A glutamate sticks out from a helix on our target, a negative charge flanked by isoleucines and a leucine. The target is a nucleotidyltransferase domain-containing protein from Aquificota, possibly just one domain of it, and our binder is a nanobody of 116 residues. Every structure and outcome here is computed, with each effect coming from a comparison of predicted interfaces, never from a measurement.

Target sequence: MDRRDVEDRLKALLEEREEVAFALLFGSILEEGSFGDVDLAVYISTSLEPLEELKYKLHFEVDGERALGVPLDVKILNTAPYTFALRVLKEGKPLLIRDKEVYINFIERTSLRYMDEGYLWKKSLEELEAAFADR

Starting nanobody: QVQLVESGGGLVQPRGSLRLSCAASGFTDPVYFISWYRQAPGKEREMVSTINLDTGRANYSDSVKGRFTISRDNAKNTVYLHMNSLKPEDTAVYYCNAPPGIPGPWGQGTQVTVSS

We number straight along each chain, without an antibody scheme. That glutamate is the target's Glu108, and in the starting model it forms a salt bridge with the binder's Arg57 and a hydrogen bond with Asn59, both in CDR2. From CDR1, Tyr32 and Phe33 lie against the same helix. From CDR3, Pro99 and Pro100 reach the target's Lys90 and Leu89 on a neighboring helix.

Each variant is compared with the reference, meaning the best design so far. We begin with the starting nanobody in that role.

## Variant 1: R57S and G101L

This pair of swaps is expected to reduce affinity. In the reference, the binder's Arg57 pairs with the target's Glu108, while Gly101 in CDR3 only grazes the target's Leu89, Lys90 and Tyr103. Serine is short and uncharged, so it cannot make that salt bridge. The variant cannot be placed on the target with confidence, which leaves the leucine's contribution unknown.

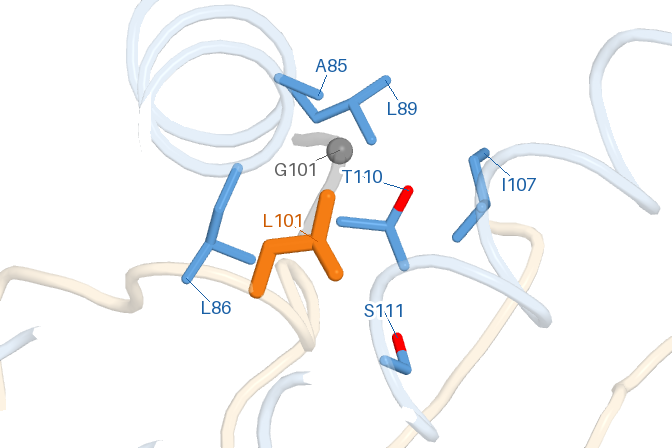
G101L laid onto the reference pose near the target's Leu86, Leu89 and Ile107, with the old side chain in gray, the new one in orange and target residues in blue. Throughout, dashed lines are the polar contacts of just the one model drawn; the description keeps to bonds found in a majority of the models.

## Variant 2: T50S and P100F

Here the expected affinity falls. The binder's Thr50, in CDR2, only brushes the target's Met115, and serine removes just a methyl group. Pro100 nestles against the target's Leu89 and Ile107, where phenylalanine may be too bulky. No reliable pose emerges to check that idea.

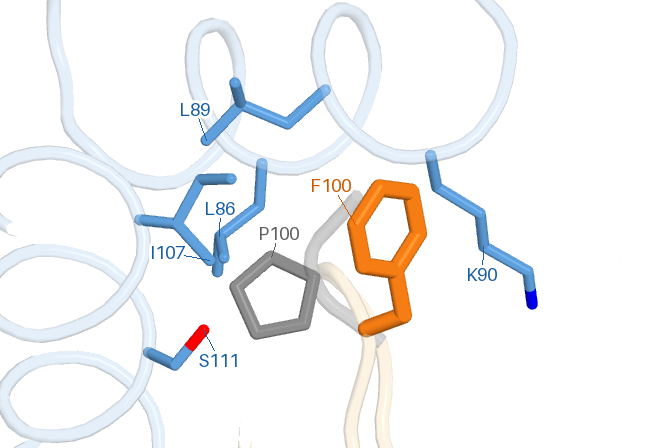
P100F with the target's Leu86, Leu89, Lys90 and Ile107.

## Variant 3: R57E and G101Y

These two are also expected to reduce affinity. Glutamate at binder position 57 would face the target's Glu108, plausibly turning attraction into repulsion. Tyrosine meanwhile adds a large ring where Gly101 makes only slight contact. The model finds no convincing placement, and either swap could be responsible.

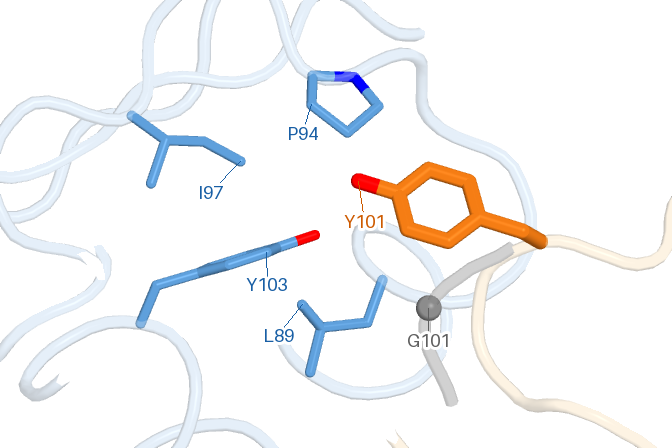
G101Y laid onto the reference pose, with the target's Leu89, Pro94, Ile97 and Tyr103.

## Variant 4: N59V and G101D

The prediction is for weaker binding. The binder's Asn59 does two jobs, hydrogen bonding to the target's Glu108 and resting against Leu112. Valine could do only the second. Aspartate at binder position 101 brings a charge near the target's Lys90, but also near the greasy Leu89. The pose is too uncertain to separate these effects.

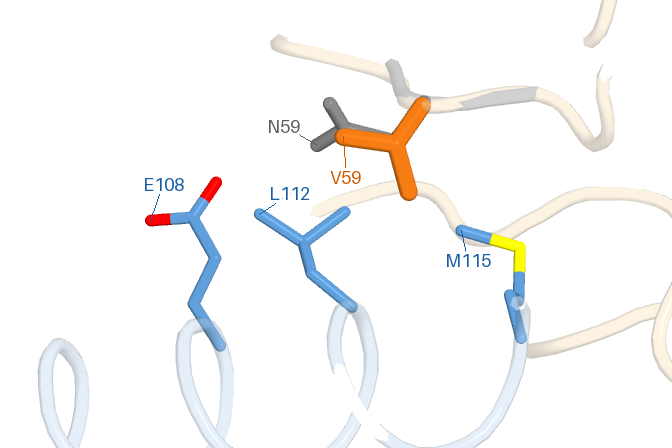
N59V laid onto the reference pose, beside the target's Glu108, Leu112 and Met115.

## Variant 5: Y32F and P100L

Together, these swaps are expected to lower affinity. The binder's Tyr32 lies against the target's Lys100, Tyr103 and Ile104, and phenylalanine keeps its ring but drops the hydroxyl. Leucine keeps binder position 100 hydrophobic, yet extends farther than proline. Both look chemically reasonable, and with no dependable pose, the contacts do not explain the loss.

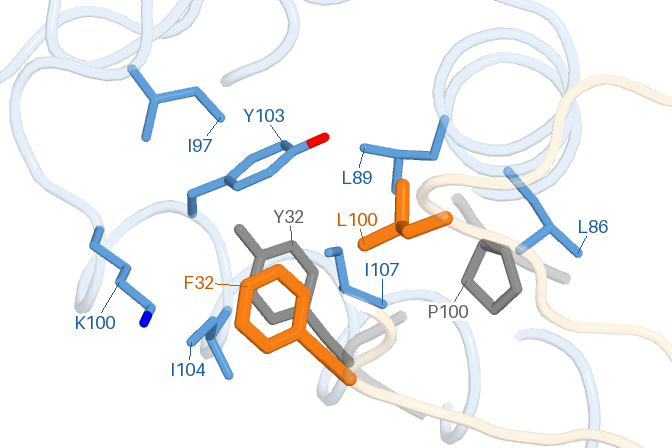
Y32F and P100L with the target's Leu89, Lys100, Tyr103, Ile104 and Ile107.

## Variant 6: F33R and G101Q

Affinity is expected to drop with this combination. The binder's Phe33 covers the target's Ile104, Ile107 and Glu108. Arginine might pair with the glutamate, but it is probably a poor cover for two isoleucines. Glutamine adds a polar side chain to the binder's CDR3, and the resulting complex is not confidently modelled.

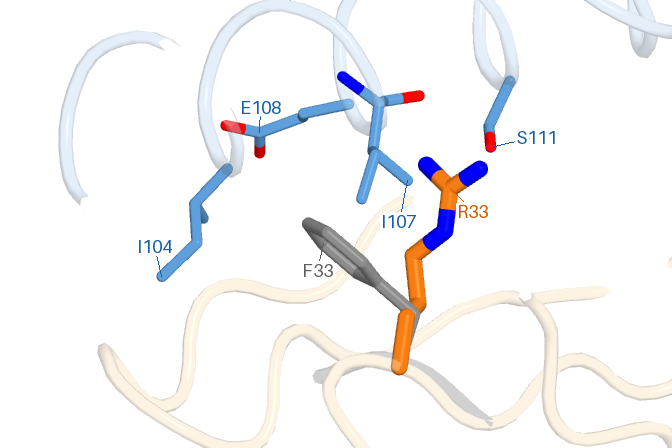
F33R laid onto the reference pose, facing the target's Ile104, Ile107 and Glu108.

## Variant 7: Y32A and G101R

This variant is expected to reduce affinity as well. Alanine removes the binder ring that spans the target's Lys100, Tyr103 and Ile104. Arginine at binder position 101 would bring a positive charge toward the target's Lys90. Either could hurt, though there is no trustworthy pose to inspect.

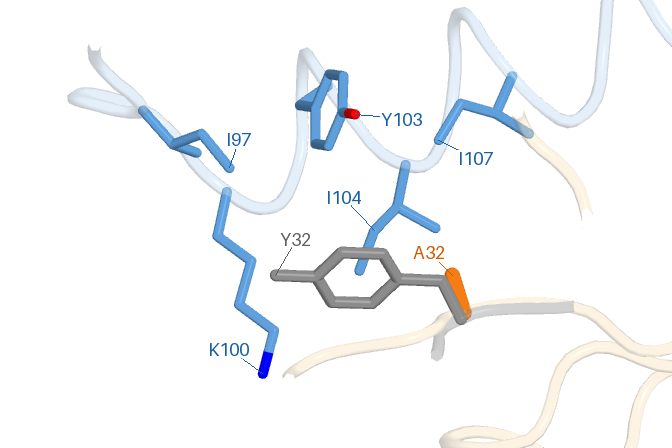
Y32A laid onto the reference pose, next to the target's Lys100, Tyr103 and Ile104.

## Variant 8: P30D and G101F

This pair is expected to enhance affinity. Where glycine made only glancing contact, the binder's Phe101 settles against the target's Leu86, Leu89, Lys90, Ile107, Thr110 and Ser111. Covering that largely nonpolar patch plausibly offsets the loss of the hydrogen bond between the binder's Asn59 and the target's Glu108.

Binder position 30, in CDR1, has no steady contact as either proline or aspartate, but it could influence the loop's shape, so the ring cannot take sole credit. Notice, too, that every earlier swap at 101 came with a change to an established contact residue. We carry both swaps forward as the new reference.

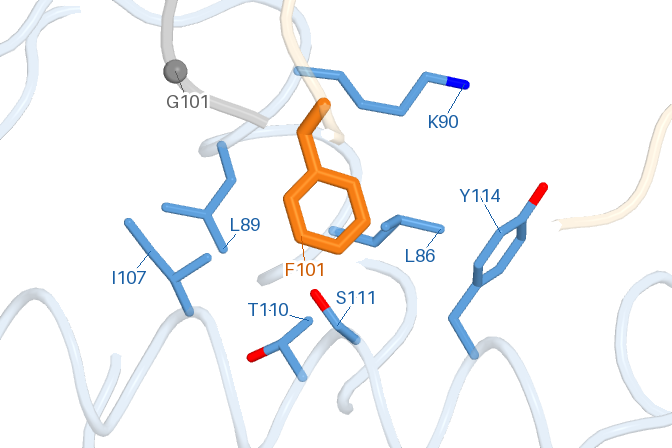
G101F with the old binder laid onto the new pose, among the target's Leu86, Leu89, Lys90, Ile107, Thr110 and Ser111.

## Variant 9: P100S and F101G

These swaps are expected to enhance affinity by a large margin. In the reference, the binder's Pro100 rests only on the target's Ile107. Ser100 touches both Leu89 and Ile107, and it hydrogen bonds to Tyr103 and to the backbone of Leu89. Binder position 101, a glycine again, gives up all its steady contacts.

Elsewhere, the binder's Asn59 regains its bond to the target's Glu108. The binder's Asn97 gains a hydrogen bond to the target's Lys90, and framework Met47 meets the target's Ser111. My inference is that a small polar residue followed by a flexible glycine lets CDR3 seat more closely, although the two swaps are not separated here. This becomes the reference, carrying Asp30, Ser100 and Gly101.

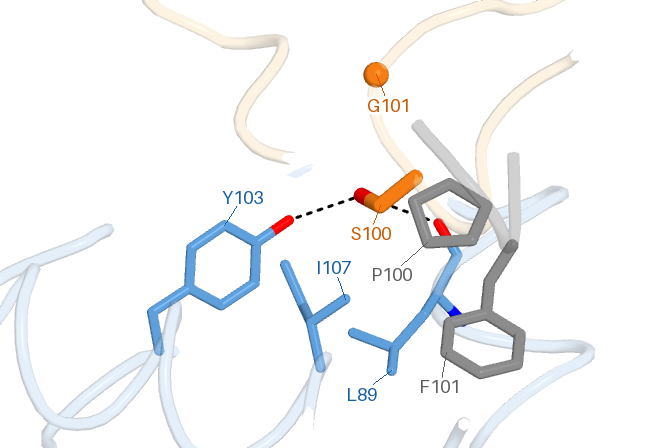
F101G and P100S with the old binder laid onto the new pose, beside the target's Leu89, Tyr103 and Ile107.

## Variant 10: V31G and F33Y

A large reduction in affinity is expected. The binder's Val31 has no steady target contact, but glycine there could loosen CDR1. Tyrosine adds a hydroxyl to the Phe33 ring, which may fit poorly against the target's Ile104, Ile107 and Glu108. Both explanations remain guesses, since the placement is unreliable.

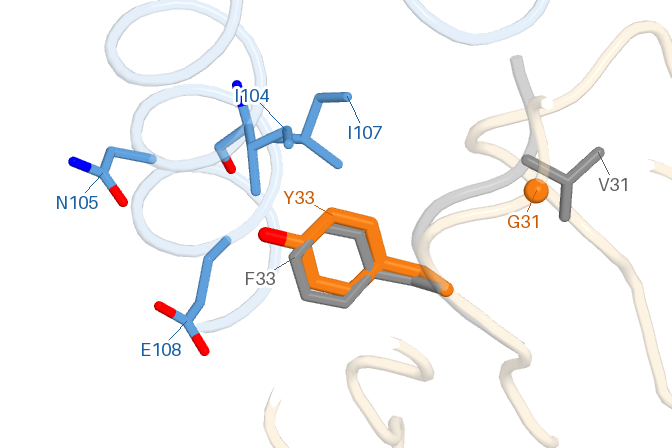
F33Y and V31G laid onto the reference pose, near the target's Ile104, Ile107 and Glu108.

## Variant 11: R57F and S100N

This combination is expected to reduce affinity sharply. The nanobody takes a different pose, in which Phe57 lies against the target's Gly92, Lys93 and Pro94, and the salt bridge to Glu108 is gone. The binder's Asn100 lacks serine's hydrogen bonds and only skims the target's Ile107, Ser111 and Met115. Removing two polar anchors at once probably lets the binder shift.

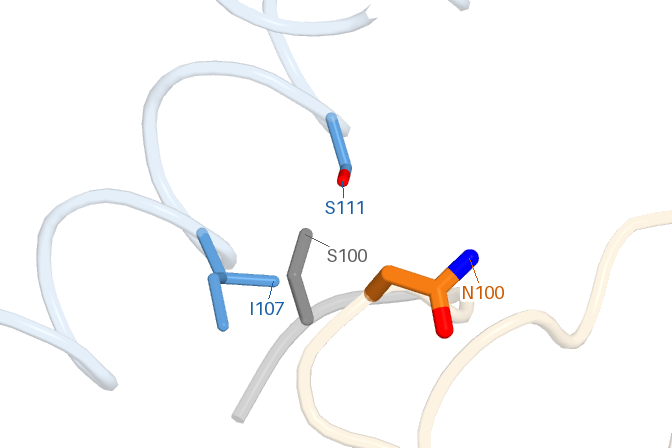
S100N with the old binder laid onto the new pose, near the target's Ile107 and Ser111.

## Variant 12: F33N and N97E

Expected affinity is much lower here. Asparagine at binder position 33 gives up the aromatic cover over the target's Ile104 and Ile107. Glutamate at binder position 97 could in principle attract the target's Lys90, but it is longer than the asparagine that bonds there in the reference. No well-defined complex appears to support such a pairing.

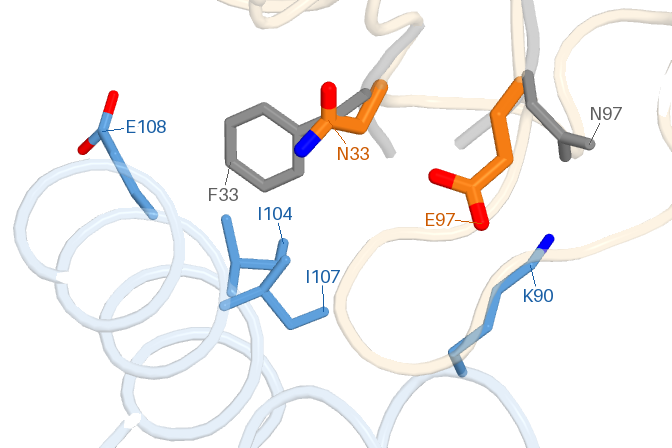
F33N and N97E laid onto the reference pose, with the target's Lys90, Ile104, Ile107 and Glu108.

## Variant 13: Y32F and F33W

We again expect a steep loss of affinity. Both binder positions stay aromatic, and still the model cannot settle on a pose. Tryptophan may crowd the target's Ile104 and Ile107, or the Tyr32 hydroxyl may matter, although it makes no identified hydrogen bond to the target. Aromatic character alone seems insufficient.

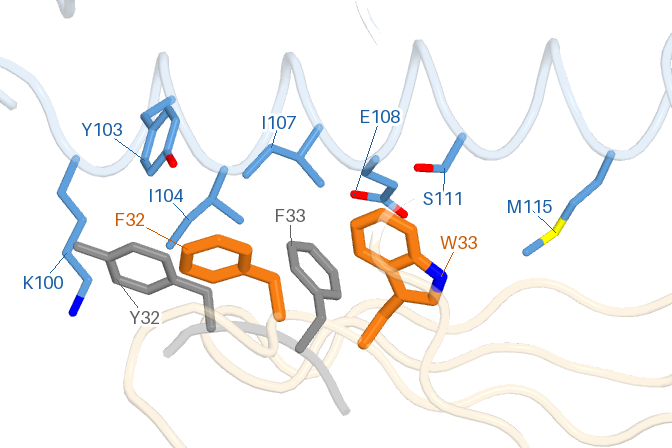
Y32F and F33W with the target's Lys100, Tyr103, Ile104, Ile107 and Glu108.

## Variant 14: Y32D and I102V

These swaps are expected to reduce affinity greatly. Aspartate at binder position 32 offers a charge to the target's Lys100 but removes the ring lying against Tyr103 and Ile104. The binder's Ile102 bonds to the target's Lys90 through backbone, which valine could preserve. That makes the lost ring the likelier cause, though the pose is uncertain.

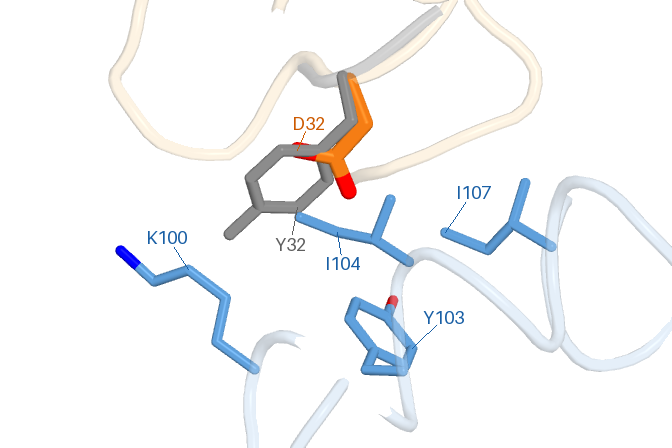
Y32D laid onto the reference pose, beside the target's Lys100, Tyr103 and Ile104.

## Variant 15: T50V and P99Y

For this pair, expected affinity falls a long way. Valine is about the size of the binder's Thr50, which has only a light touch on the target's Met115. The binder's Pro99 leans on the target's Ile107 and shares a backbone-to-backbone hydrogen bond with Lys90. Tyrosine there could crowd the site or reshape CDR3, but no credible pose shows which, if either, happens.

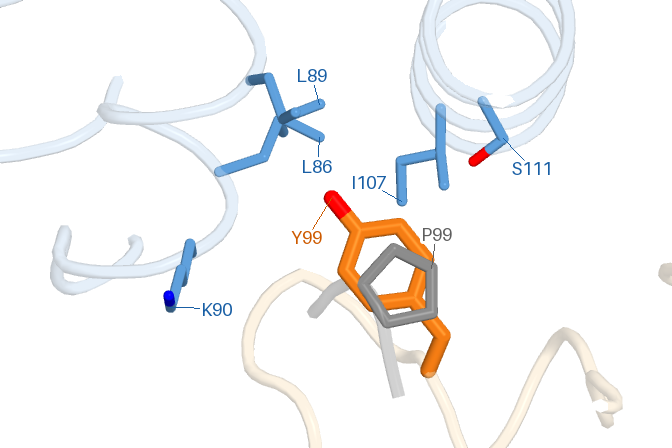
P99Y with the target's Leu86, Leu89, Lys90 and Ile107.

## What this target wants

The best design is variant 9, which differs from the start only by P30D and P100S. It is expected to enhance affinity greatly over the starting nanobody, and its predicted interface is moderately confident.

Final nanobody: QVQLVESGGGLVQPRGSLRLSCAASGFTDDVYFISWYRQAPGKEREMVSTINLDTGRANYSDSVKGRFTISRDNAKNTVYLHMNSLKPEDTAVYYCNAPSGIPGPWGQGTQVTVSS

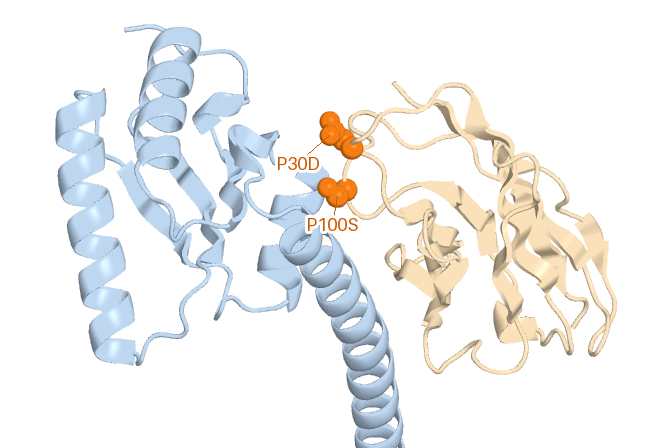
The whole final complex, with the target in pale blue, the binder in pale orange and the side chains that differ from the start as orange spheres.

The predictions favor a CDR3 that fits closely and makes hydrogen bonds. The binder's Asn97 bonds to the target's Lys90, and Ala98, Pro99 and Ile102 add backbone-mediated bonds to that same residue. A small hydroxyl side chain at binder position 100 reaches the target's Tyr103 and the Leu89 backbone. Beside that serine, glycine serves at 101, although phenylalanine also features in an improved design.

In CDR1, they favor Tyr32 and Phe33 over the target's Tyr103, Ile104 and Ile107. In CDR2, they favor a positive Arg57 and a hydrogen-bonding Asn59 around the target's Glu108. Framework Met47 and Ser61 rest against the target's Met115. The binder's Asp30 is retained with no clear role, and its Asp62 sits near the target's like-charged Asp116, a possible liability that remains untested.

The predictions discourage larger side chains at binder positions 99 and 100, loss of the charge at 57 or the hydrogen bond donor at 59, and even conservative changes to the two CDR1 rings. Because every variant combines two swaps, these are patterns across designs, and no single residue's effect is isolated.